# Residue swaps in a minibinder against a CBS domain-containing protein

The target is a CBS domain-containing protein from Magnetospirillum.

Target sequence: MTVRSVLDAKTKGTGEVVSIRPDALVTEAAQLLARHRIGAVPVIEAGHLVGILSERDIVRALAHSPESLGKTRVRALMTPEVFVARETDALDAVLELMSTKRIRHLPVVDRDGVVIGIVTLGDVAWARERELES

Starting minibinder: SDDDDDEDLEEDLRRLRRLFKEALDIAGDLMSDQGSIALALLFLQDPDEIEKNFEATIDDITSDWDEETARKFRKAMRKILKLHVKVMRRR

The two are predicted to dock like this:
Amino acid sequence: MTVRSVLDAKTKGTGEVVSIRPDALVTEAAQLLARHRIGAVPVIEAGHLVGILSERDIVRALAHSPESLGKTRVRALMTPEVFVARETDALDAVLELMSTKRIRHLPVVDRDGVVIGIVTLGDVAWARERELES
Amino acid sequence: SDDDDDEDLEEDLRRLRRLFKEALDIAGDLMSDQGSIALALLFLQDPDEIEKNFEATIDDITSDWDEETARKFRKAMRKILKLHVKVMRRR
Repeated sequence: MTVRSVLDAKTKGTGEVVSIRPDALVTEAAQLLARHRIGAVPVIEAGHLVGILSERDIVRALAHSPESLGKTRVRALMTPEVFVARETDALDAVLELMSTKRIRHLPVVDRDGVVIGIVTLGDVAWARERELES
Repeated sequence: SDDDDDEDLEEDLRRLRRLFKEALDIAGDLMSDQGSIALALLFLQDPDEIEKNFEATIDDITSDWDEETARKFRKAMRKILKLHVKVMRRR
């Protein structure tokens, strides 16, 4: 079983990737995360993955600089050095990567480096568990 | 605003940061991802909207928490509300 199968189960084949640009306001990011009920969003600029922004990044910023959060751009809070998975990666390899690097959200790219989705540690762990049961 | 206001503002900001840390420590592992997002969205609103939406938002965040922890969290968040609105209206 591969990362591709986890993504297909999540998206139901819609194909559209939820993302945000780095110059967007953090308010826009928080609204996007809430609307889609997701904990992180890939940051994309001109078609390229430039970072990832999570709810934890936003809450940490709220706690540190509550007065300025409304003026803060995604670029200021995002994690710019992002590990990725490929759609063909085996679940056990991805689970190992996420566990050892303490990654909760992992962007998935195709062979051209285009972001095609995001998986969570929970998604991968659950799918891996079902694979072992078969 | 003048020079005296700047010193008061910096003290209020330091207190606000401390209060947020305390409130999040109270919540601990009970705070879900969506709860964290809701909290952030609450305080990103204009002061009048924050005050209007505060209690309902805290109700939603704490709806499945034990009563004692929910009460402690709400009390901490009320202190934050008053100080945050004061800071936002100053500027």

All structures and binding effects described here are computed predictions, not measurements.

Step 1. D33R, S36L and I37Y alter the binder's second helix. All three original residues touch target Glu55; Asp33 also pairs with target Arg104, and Ile37 meets target Leu33 and Ala34. The predicted effect is strongly negative, and the starting design stays. No reliable complex emerges; three larger side chains may crowd this patch, though none can be blamed alone.

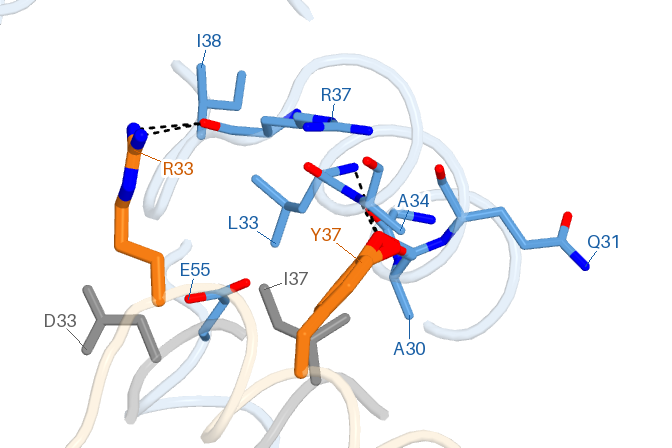
I37Y and D33R (old side chains gray, new ones orange) near target Leu33, Ala34 and Glu55 (blue). Only one of the repeated predictions is pictured each time, with dashes for its possible hydrogen bonds; the text counts only contacts that most of the models share.

Step 2. L41E replaces a second-helix leucine that rests against target Ala30 and Gln31. A large predicted loss follows, and the swap is dropped. The binder has no dependable placement, probably because a carboxylate is costly to strip of water where leucine made a nonpolar contact.

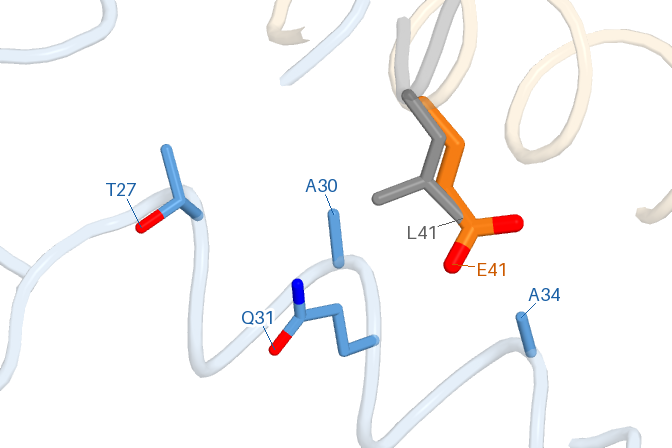
L41E beside target Thr27, Ala30, Gln31 and Ala34.

Step 3. R91M changes the binder's C-terminal loop residue, which has no lasting contact with the target. The swap is predicted to improve binding, and this design becomes the current lead. Met91 lies against target Glu67, perhaps adding a contact with the hydrocarbon part of that side chain.

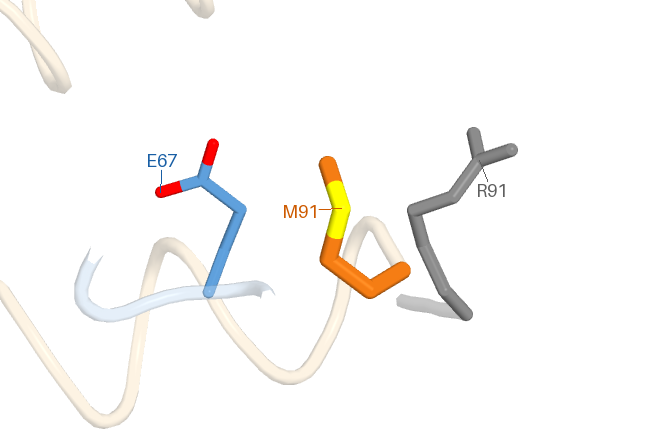
R91M beside target Glu67.

Step 4. D33E lengthens a second-helix acid that touches target Gly39, sits near the similarly charged Glu55 and forms a salt bridge with Arg104. The modelled interface improves, and the swap joins the current lead. Glu33 keeps both the bridge and the acidic neighbour, so the contacts offer no clear explanation; extra reach may allow better bridge geometry.

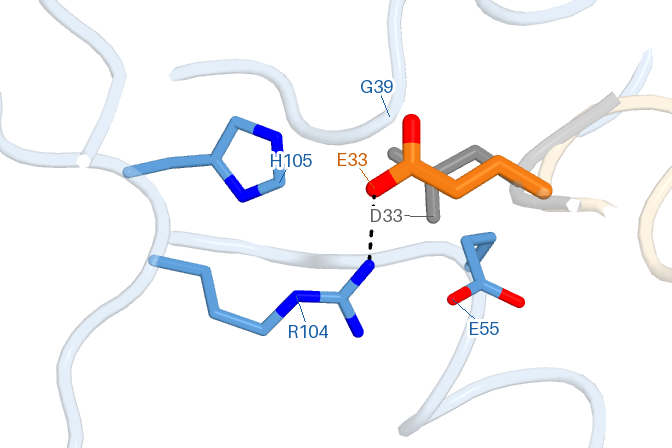
D33E among target Gly39, Glu55, Arg104 and His105.

Step 5. A40E replaces a second-helix alanine that just grazes target Ile58 and Leu62. It is predicted to impair binding severely and is discarded. No credible bound arrangement appears. The likely difficulty is a longer, charged side chain facing a tight hydrophobic surface.

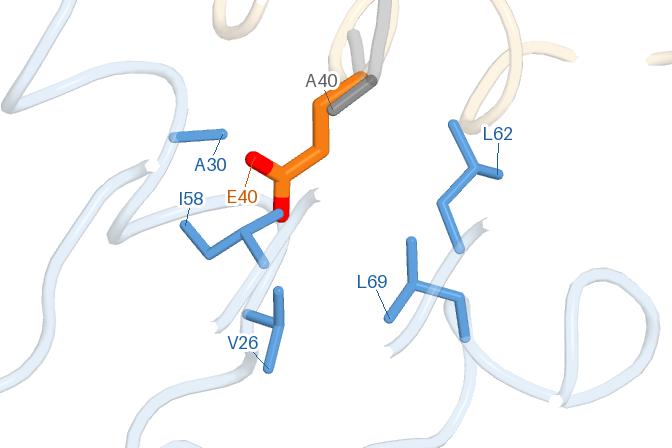
A40E, superimposed on the earlier design's pose, near target Ile58, Leu62 and Leu69.

Step 6. R17K in the first helix accompanies Q34V and L41R in the second. Arg17 hydrogen-bonds to the backbone of target His64 and pairs with Glu67; Gln34 meets target Arg37, and Leu41 covers target Ala30 and Gln31. The predicted loss is large, leaving the current lead unchanged. The complex cannot be modelled with confidence. Charge at binder position 41 is a suspect, given step 2, but the other swaps may contribute.

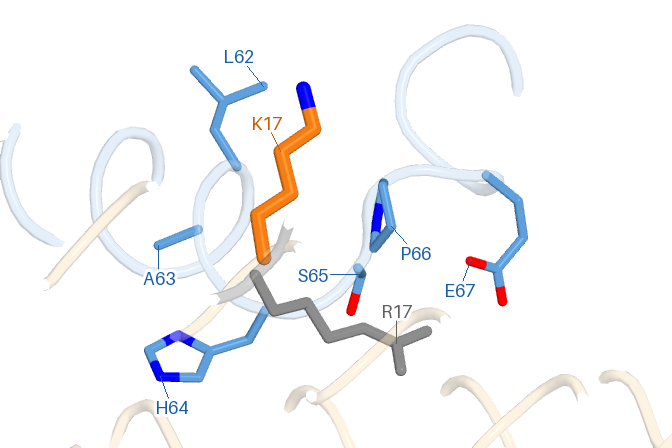
R17K near target His64, Pro66 and Glu67.

Step 7. F20L, L41M and L44K change three hydrophobic residues. First-helix Phe20 spans target Leu62, Ala63 and Pro66; on the second helix, Leu41 meets target Ala30 and Gln31, and Leu44 meets target Thr27 and Leu69. The predicted effect is sharply negative, and none is kept. No trustworthy pose results, possibly because removing a ring and adding a charge erode the nonpolar face.

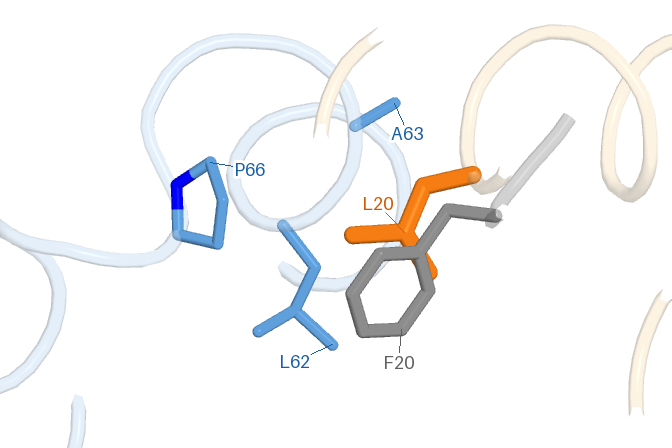
F20L against target Leu62, Ala63 and Pro66.

Step 8. E33R reverses the charge of the binder residue that adjoins target Glu55 and bridges to Arg104. The modelled interface deteriorates, so Glu33 stays. Arg33 touches target Gly39 and Glu55 but forms no salt bridge, suggesting that pairing with Arg104 outweighs relief from the neighbouring negative charge.

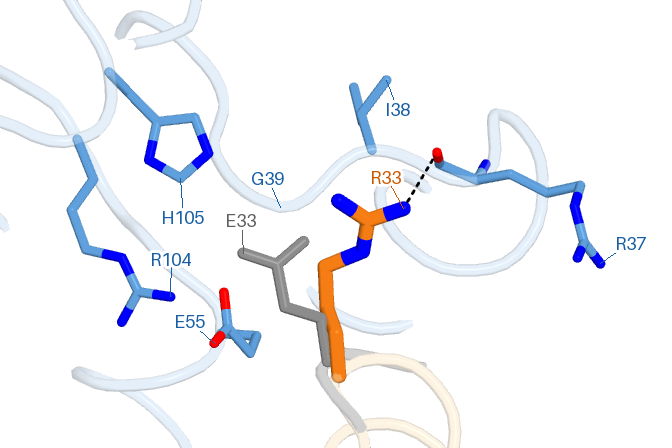
E33R among target Gly39, Glu55 and Arg104.

Step 9. D5A and E10R alter first-helix residues without steady target contacts, while S36G replaces a second-helix serine that hydrogen-bonds to target Glu55. Together they bring a predicted gain, and all enter the current lead. Gly36 only brushes target Glu55 and Val59, binder Ile37 now reaches target Ala30, and binder Ala5 and Arg10 remain unengaged. Glycine may let the helix settle closer, although the change in overall charge could also matter.

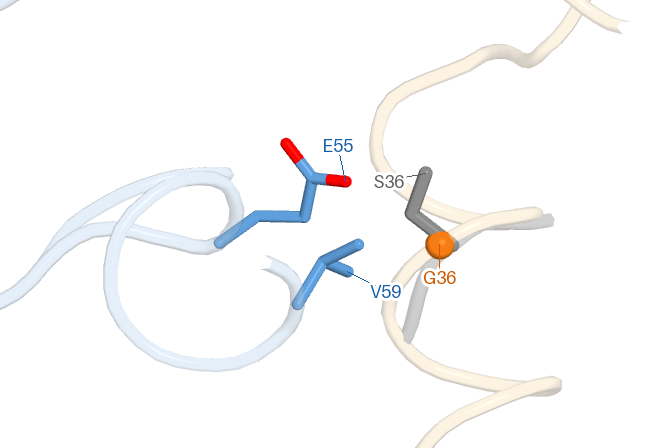
S36G beside target Glu55 and Val59.

Step 10. L16K, A40E and L41K introduce three charges. First-helix Leu16 leans on target Pro66, Ala40 skims target Ile58 and Leu62, and Leu41 covers target Ala30 and Gln31. The combination is predicted to impair binding greatly and is set aside. It yields no reliable complex, as with A40E alone, so the lysines' share is unknown.

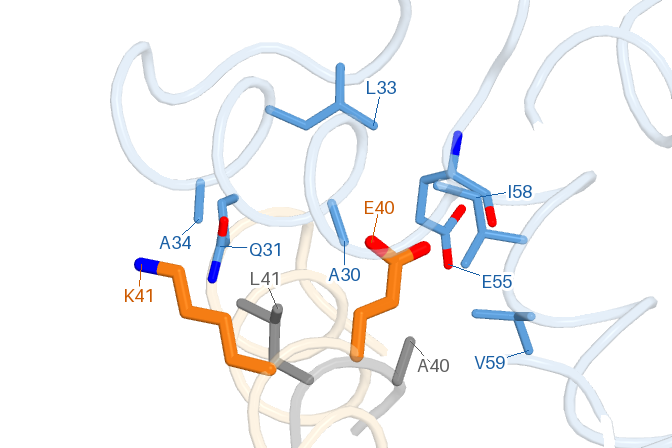
L41K and A40E, overlaid on the earlier design's pose, near target Ala30, Gln31 and Ile58.

Step 11. L13M and L16N replace first-helix leucines touching target Glu67 and Pro66, respectively, and S32T replaces a loop serine grazing target Glu55. The predicted effect is about neutral, and the current lead stands. Met13 and Thr32 preserve the old contacts, Asn16 merely brushes Pro66, and binder Glu33 loses its close charge encounter with target Glu55. These positions may be tolerant, or small effects may cancel.

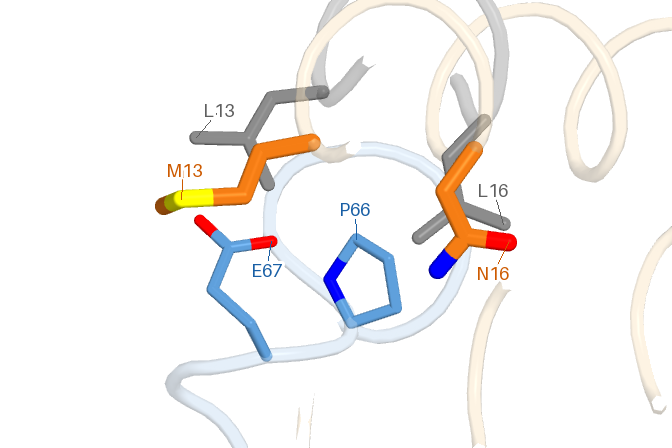
L13M and L16N beside target Pro66 and Glu67.

Step 12. A40M puts a long, uncharged side chain where alanine lightly meets target Ile58 and Leu62. The modelled interface deteriorates markedly, and alanine stays. Met40 engages target Ala30 and Ile58, but binder Gln34 loses a hydrogen bond to the backbone of target Ile38, binder Ile37 leaves target Ala30, and binder His84 leaves target Pro66. Since glutamate also fares badly here, size is probably the shared problem.

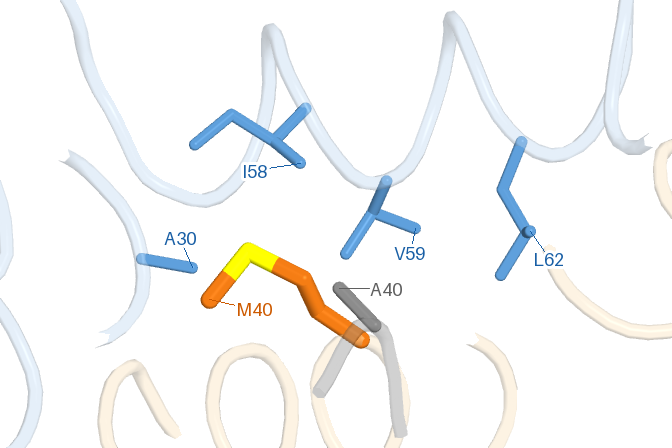
A40M among target Ala30, Ile58, Val59 and Leu62.

Step 13. E33H, L39F and L41S all fall on the second helix. Glu33 bridges to target Arg104 and by now hydrogen-bonds to His105; Leu39 touches target Leu62, and Leu41 target Ala30 and Gln31. A large predicted loss rules out the set. His33 hydrogen-bonds to target Glu55 and Arg104, Phe39 adds target Val59, and Ser41 scarcely reaches target Ala30. The contacts lost in step 12 vanish again. Giving up the salt bridge and the Leu41 contacts plausibly outweighs the additions.

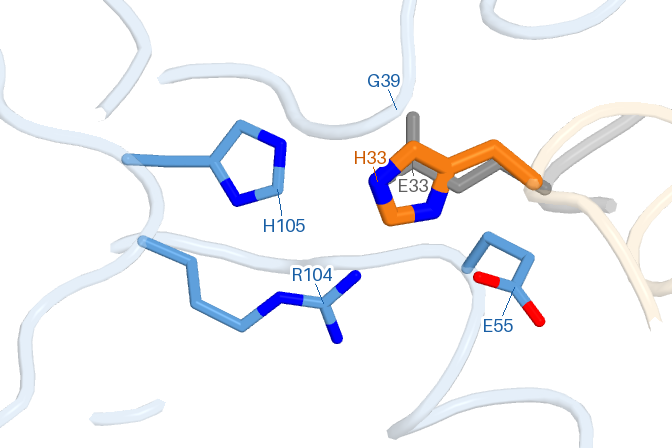
E33H among target Gly39, Glu55, Arg104 and His105.

Step 14. L44Y exchanges the second-helix leucine on target Thr27 and Leu69 for an aromatic residue. The predicted effect is negative, and leucine is retained. Tyr44 keeps both partners and adds target Val26 and Gly70, so the contacts do not explain the loss; the rigid ring may fit less comfortably.

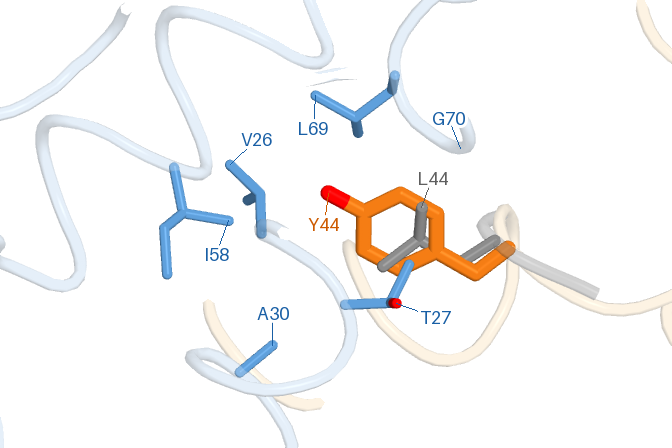
L44Y near target Val26, Thr27, Leu69 and Gly70.

Step 15. L16S shortens the first-helix side chain resting on target Pro66. Predicted binding is essentially unchanged, and the swap is not adopted. Ser16 makes only glancing contact with target Ala63 and Pro66. With step 11, this suggests that Leu16 contributes little.

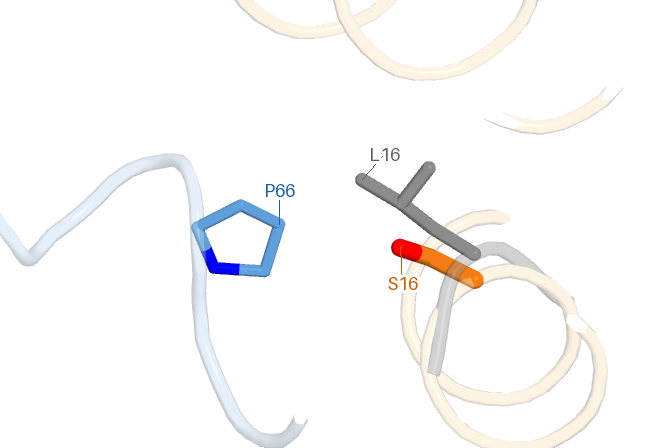
L16S beside target Pro66.

Step 16. F20E substitutes an acid for the ring spanning target Leu62, Ala63 and Pro66. The swap is predicted to impair binding severely, so the current lead holds. Glu20 retains only Ala63, and binder Glu33, Gln34 and Ile37 lose contacts too. The ring probably anchors the first helix on this nonpolar patch and helps seat the second.

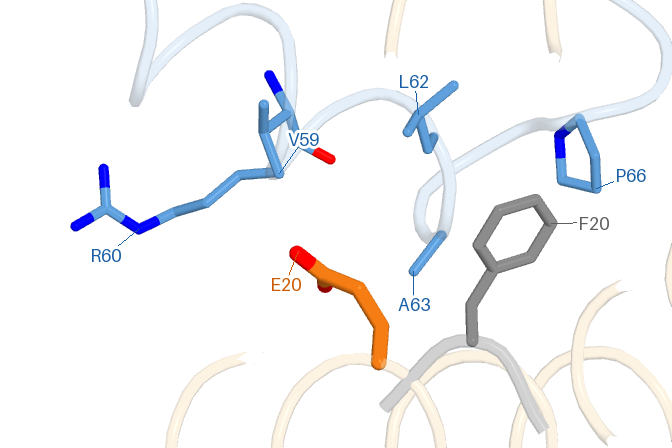
F20E near target Leu62, Ala63 and Pro66.

Step 17. F20W, E33L and G36L replace the ring on target Leu62, Ala63 and Pro66, the acid bonded to target Arg104 and His105, and the glycine near target Glu55 and Val59. The modelled interface deteriorates greatly, and the swaps are rejected. Trp20 misses Pro66, binder Leu33 touches target Ile38, Gly39 and Glu55 without polar bonds, and Leu36 presses on Glu55 and Val59. Binder Leu13 gains target Pro66, while binder Gln34, Ile37 and Leu39 shed contacts. Added bulk and the missing bridge may both contribute.

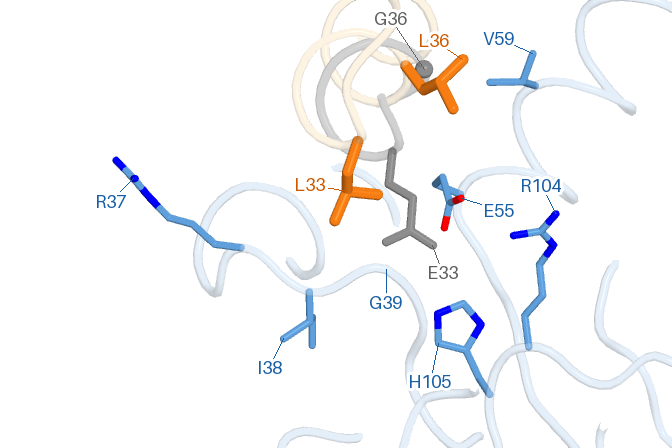
E33L and G36L near target Ile38, Glu55, Val59 and Arg104.

The best design is that of step 9, carrying D5A, E10R, D33E, S36G and R91M. Its interface is modelled with confidence, and its predicted gain over the start is large.

Final minibinder: SDDDADEDLREDLRRLRRLFKEALDIAGDLMSEQGGIALALLFLQDPDEIEKNFEATIDDITSDWDEETARKFRKAMRKILKLHVKVMRRM

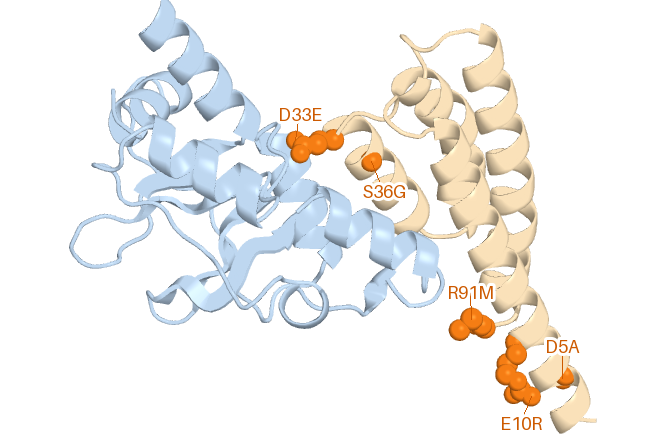
The final complex, with the target pale blue, the binder pale orange and side chains that differ from the start as orange spheres.

The predictions favor a binder with a closely fitted hydrophobic face: Phe20 over target Leu62, Ala63 and Pro66; Ile37 against target Ala30, Leu33 and Ala34; Leu41 on target Ala30 and Gln31; and Leu44 on target Thr27 and Leu69. They also favor glutamate at binder position 33, paired with target Arg104, and methionine at 91, against target Glu67. Binder position 40 does best small, and 36 probably does too, though it is never changed alone. Position 16 appears tolerant.

The changes to avoid on the binder, by these predictions, are acids at 20 or 41, a larger side chain at 40, arginine at 33 and tyrosine at 44. Touching more of this target does not by itself improve predicted binding, especially when established contacts are lost in exchange.